Binding this site on a START domain-containing protein from Spirosoma posed a problem of mixed chemistry: exposed tryptophans offered nonpolar surface, while nearby carboxylates, amides and backbone groups needed polar partners to replace any water displaced. The binder was a nanobody of 115 residues, numbered sequentially along its chain rather than by an antibody scheme. All structures and binding effects were predicted from modelled interfaces, and none was measured.

Target sequence: MLLLTTTGFTQSTTWVTEKSKDGTVTVQSCVSKRTDAQGHSHTWMEYVATITANVRVSACVAVLKDIARHKNFLDAKASRQLSVLTTDSWLVYYYFHLPWPMPDSDCVAKMQMVEDELTKTVTFTLSAAPTLFEKKAIDRITQYNLTYQFKDLGIGLTALTITSSVVPTAQVPIWIMRNYFPEGPADVLHKLLQMANQQIIHN

Starting nanobody sequence: QVQLVESGGGLVQAGGSLRLSCAASGFTYSIYLMAWYRQAPGKEREWVAAISSKDGSTKYADSVKGRFTISRDNAKNTVYLQMNSLKPEDTAVYYCYVMSRSSYWGQGTQVTVSA

Each candidate was compared with the parent sequence, the best design at that point. All mutations were made in the nanobody.

Applied to the starting binder, p.Tyr32His + p.Leu33Asp was predicted to be strongly detrimental to binding. In CDR1, Tyr32 had lain against target Asn179, Tyr180, Glu183 and Gly184 and hydrogen-bonded to Asp187, while Leu33 touched Asn179. The candidate could not be placed reliably; a smaller ring and a new carboxylate may have suited this partly acidic helix poorly.

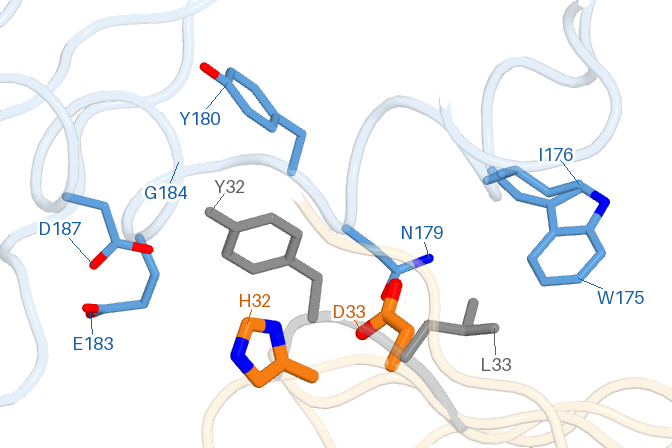
The p.Tyr32His + p.Leu33Asp candidate is overlaid on the parent pose near target Asn179, Glu183 and Asp187, with old side chains gray, new ones orange and target residues blue. Each close-up shows one of several predicted models, with close polar atoms joined by dashes; the text follows the consensus of the predictions, so the two can differ.

Once p.Ser52Arg + p.Arg101Tyr was introduced, the nanobody became a far weaker predicted binder, with no dependable pose. Ser52 in CDR2 had hydrogen-bonded to target Asn179, and Arg101 in CDR3 had bonded to the Leu74 backbone and rested against Asp75. Arginine may have crowded the first site, while tyrosine lacked the charge suited to the second.

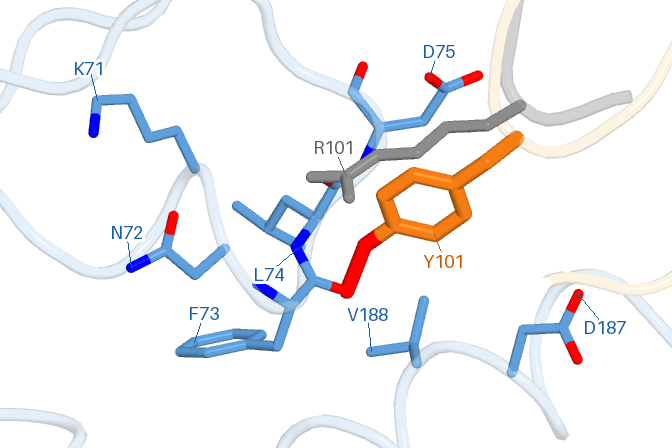
The p.Arg101Tyr mutation is shown with target Leu74 and Asp75.

With p.Ser52His + p.Arg101Thr, predicted binding went down sharply, and the binding mode was unresolved. Histidine was again bulkier than the serine beside target Asn179, and threonine was probably too short to reach the Leu74 backbone as arginine had.

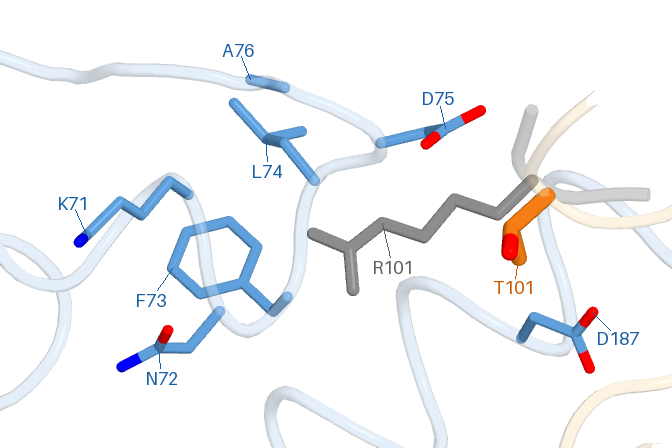
The p.Arg101Thr mutation is shown with target Leu74, Asp75 and Ala76.

The pair p.Ser52Asn + p.Lys59Val was predicted to be highly detrimental, leaving the complex ill defined. Asparagine could still form hydrogen bonds, though perhaps not with serine's geometry toward target Asn179. Valine shortened the CDR2 side chain that had lain along target Trp175.

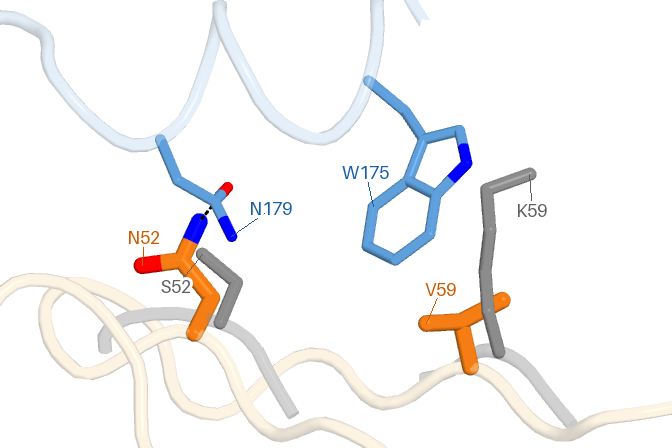
The p.Ser52Asn + p.Lys59Val mutations are shown with target Trp175 and Asn179.

Introducing p.Tyr29Glu + p.Ser100Val made a weaker binder in the model. Tyr29 had bonded to the target's Asn72 backbone and leaned on Asp187 and Lys191, whereas Ser100 only grazed Pro99. Neither replacement held a consistent contact. Binder Ser30 also lost its backbone hydrogen bond to Asp187, and Arg101 came near the like-charged target Lys191, suggesting a disturbance beyond the mutated positions.

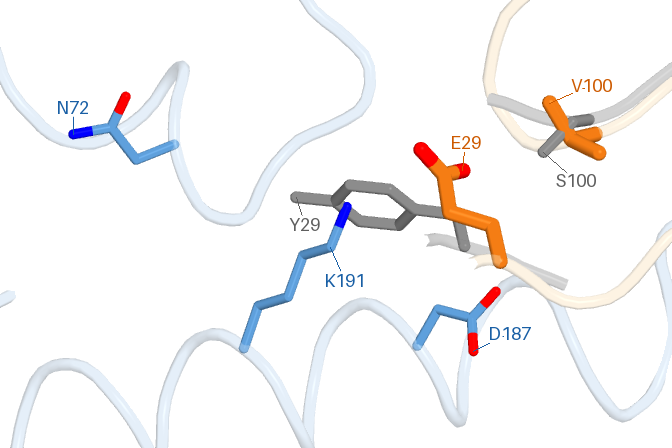
The p.Tyr29Glu + p.Ser100Val candidate is shown near target Asn72, Asp187 and Lys191.

For p.Ser30His + p.Tyr97Trp, predicted binding stayed about level. His30 preserved serine's bonds to target Asp187 and added one to Glu183, while Trp97 still met target Trp100 but lost tyrosine's bond to its backbone. Binder Met99 gained contact with Asn179 as Tyr32 lost it, and Tyr29 left Lys191. Gains and losses apparently cancelled, and the parent sequence was retained.

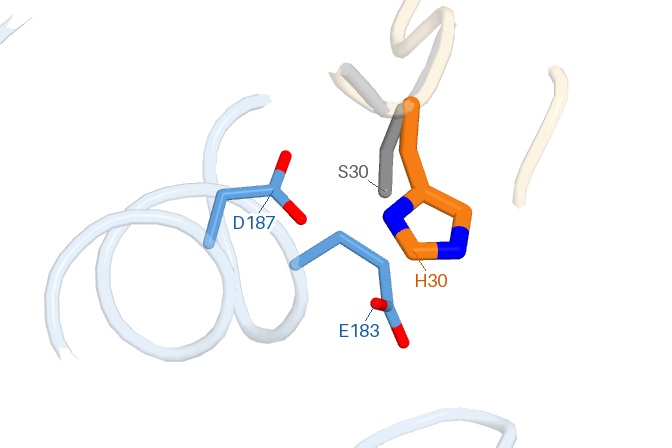
The p.Ser30His mutation is shown with target Glu183 and Asp187.

Applied to the parent sequence, p.Tyr29Arg + p.Tyr32Arg was predicted to be severely detrimental, and no credible pose emerged. Although target Glu183 and Asp187 offered negative charge, the mutations removed both rings lying against that helix and risked repulsion from Lys191. Charge evidently could not stand in for aromatic packing.

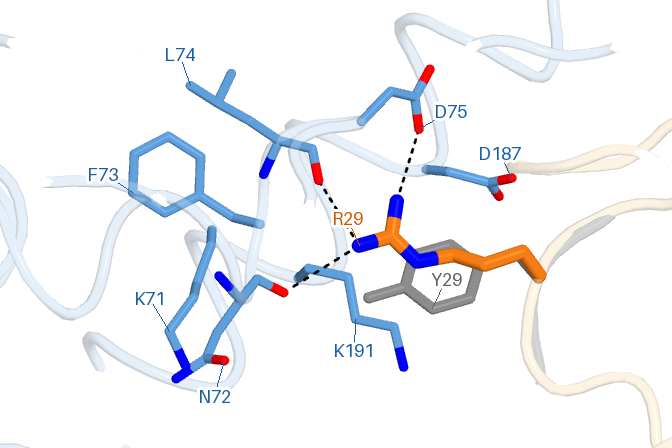
The p.Tyr29Arg mutation is shown with target Asn72, Asp187 and Lys191.

Once p.Ser102Thr + p.Ser103Gly was introduced, the nanobody became a tighter predicted binder. In CDR3, Thr102 settled against target His97, which serine had only brushed. Gly103 gave up the hydrogen bond to the Trp100 backbone and most of the contact with Pro99. The added methyl group or a more pliable loop may have outweighed these losses, and both mutations entered the parent sequence.

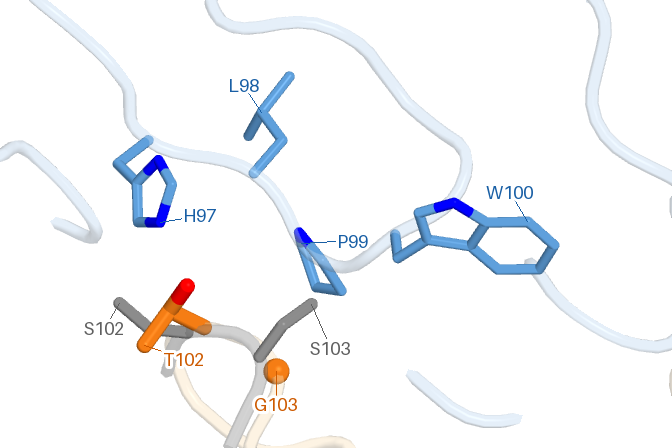
The p.Ser102Thr + p.Ser103Gly mutations are shown with target His97, Pro99 and Trp100.

With p.Ser52Gln + p.Met99Tyr, computed binding fell steeply, and the nanobody's placement became uncertain. Glutamine lengthened the partner of target Asn179. In CDR3, Met99 had fitted against target Pro99 and Ile176, where a rigid ring may have been harder to accommodate than a flexible chain.

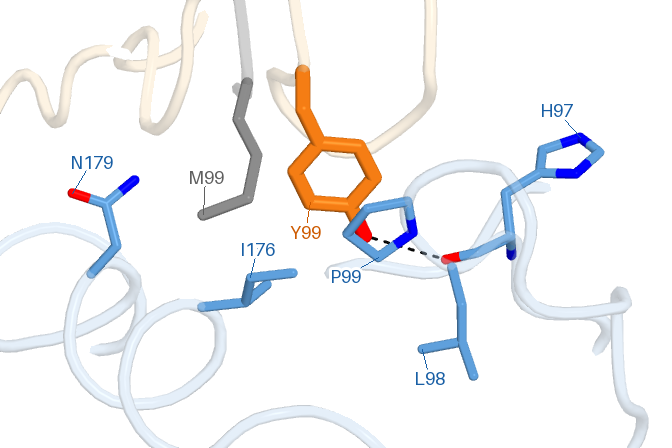
The p.Met99Tyr mutation is shown with target Pro99, Ile176 and Asn179.

The combination p.Ser30Asp + p.Thr102Ser was predicted to be very detrimental and yielded no trustworthy pose. Ser30 had touched target Glu183 and bonded to Asp187, so aspartate would probably have been repelled. The reversion at position 102 also removed the methyl group near His97.

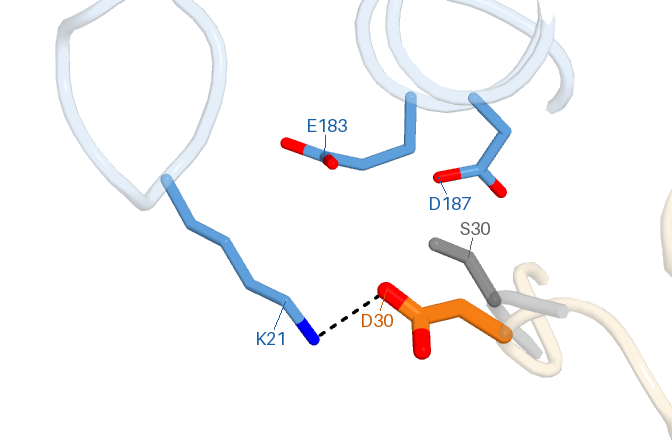
The p.Ser30Asp mutation is shown with target Glu183 and Asp187.

After p.Tyr29Phe + p.Ser30Tyr, the nanobody was a much weaker predicted binder, without a settled orientation. Phenylalanine lacked the hydroxyl that presumably bonded to the target's Asn72 backbone. Tyrosine may have reproduced Ser30's bonding to Asp187 poorly, although the earlier histidine suggested that a ring as such could fit.

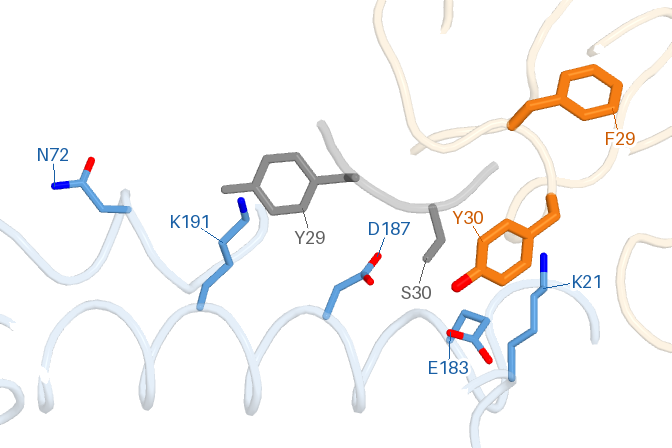
The p.Tyr29Phe + p.Ser30Tyr candidate is overlaid on the parent pose near target Asn72, Glu183 and Asp187.

For p.Leu33Gly + p.Arg101Lys, predicted binding dropped greatly, and the model found no convincing arrangement. Glycine removed the side chain touching target Asn179. Lysine kept a positive charge for Asp75 but lacked the broad guanidinium group, which may have mattered at the Leu74 backbone.

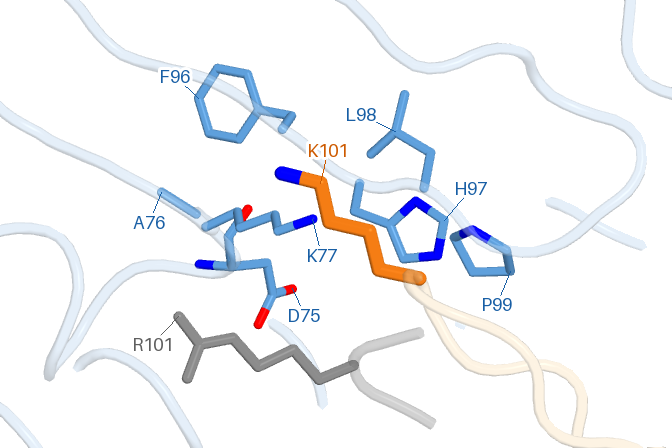
The p.Arg101Lys mutation is overlaid on the parent pose near target Asp75, Ala76 and His97.

Applied to the same parent, p.Leu33Glu + p.Tyr97Phe was predicted to be deeply detrimental, leaving the pose in doubt. Glutamate brought charge to leucine's packing site at target Asn179, and phenylalanine could not make Tyr97's side-chain bond to the Trp100 backbone. Because losing that bond had been tolerated in the Trp97 candidate, glutamate seemed the likelier cause.

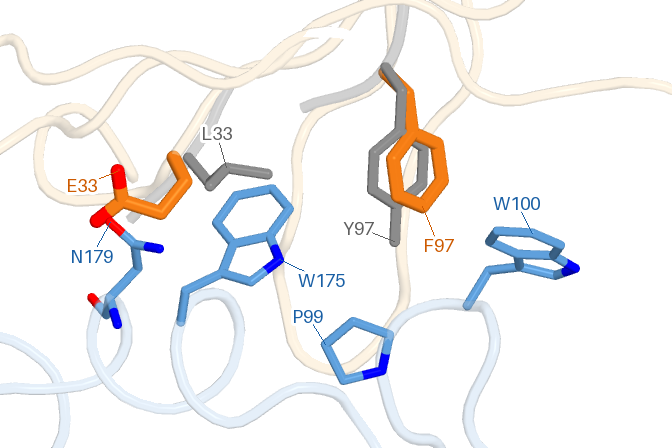
The p.Leu33Glu + p.Tyr97Phe candidate is overlaid on the parent pose near target Trp100, Trp175 and Asn179.

Once p.Ser52Gln + p.Lys59Tyr was introduced, the nanobody became a far weaker binder in the model and could not be positioned with assurance. Tyrosine might have replaced lysine against target Trp175, but its own effect was obscured. Every enlargement of Ser52 had accompanied a large predicted loss, suggesting little room beside Asn179, although none was tested alone.

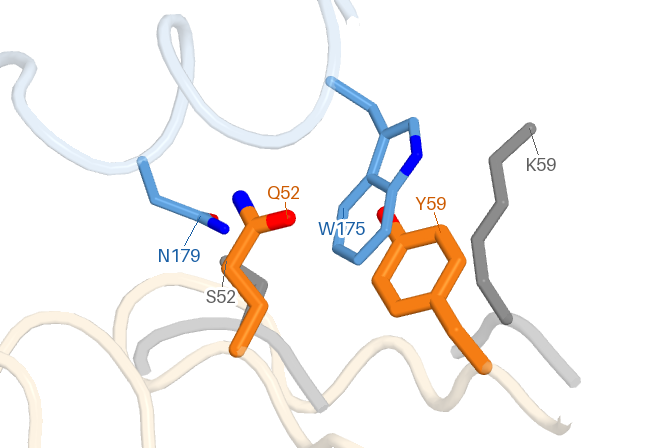
The p.Ser52Gln + p.Lys59Tyr mutations are shown with target Trp175 and Asn179.

With p.Tyr32Phe + p.Thr102Phe, predicted binding went up. Phe32 kept the packing against target Asn179, Tyr180, Glu183 and Gly184 without the bond to Asp187. Phe102 extended threonine's contact with His97 to Ala76 and Lys77. Binder Leu33 left Asn179, and Lys54 lost its bond to the Arg178 backbone. Broader packing plausibly outweighed these losses, though neither mutation was isolated, and both were kept.

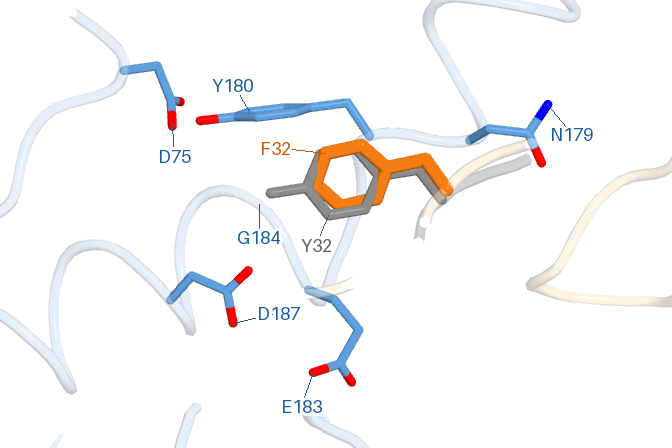
The p.Tyr32Phe mutation is shown with target Asn179, Tyr180, Glu183, Gly184 and Asp187.

This candidate, carrying p.Tyr32Phe + p.Ser102Phe + p.Ser103Gly relative to the start, was the best overall. It was predicted to bind far better than the starting nanobody, with moderate confidence in the modelled interface.

Final nanobody sequence: QVQLVESGGGLVQAGGSLRLSCAASGFTYSIFLMAWYRQAPGKEREWVAAISSKDGSTKYADSVKGRFTISRDNAKNTVYLQMNSLKPEDTAVYYCYVMSRFGYWGQGTQVTVSA

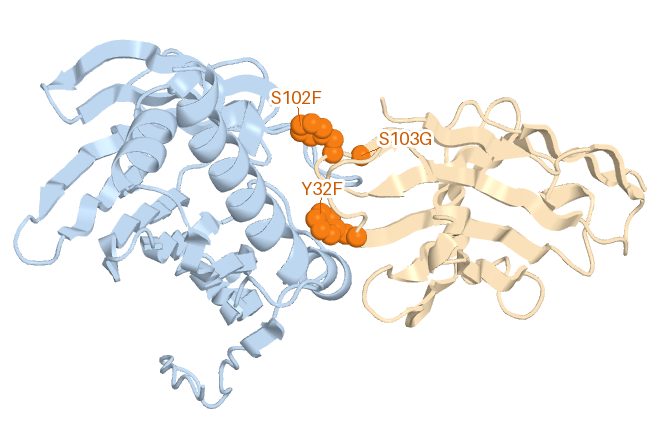
The whole final complex is shown with the target pale blue, the binder pale orange and side chains differing from the start as orange spheres.

Within the limits of paired mutations, the predictions favored a binder that packed aromatic rings against the target and kept well-placed polar partners beside them. In CDR1, this meant tyrosine at 29 for the target's Asn72 backbone, a six-membered ring at 32 against Asn179 to Gly184, a hydrogen-bond donor such as serine or histidine at 30 for Asp187, and leucine at 33. In CDR2, they favored a small serine at 52 for Asn179, with Lys54 retained for its salt bridge to target Glu18 and Lys59 along Trp175. In CDR3, they favored an aromatic residue at 97 against target Trp100, methionine at 99 against Pro99 and Ile176, arginine at 101 for the backbone around Leu74, and phenylalanine at 102 against Ala76, Lys77 and His97, followed by glycine. They argued against acidic residues at binder positions 29, 30 and 33, enlarging Ser52, replacing Arg101, and trading the CDR1 rings for charged side chains.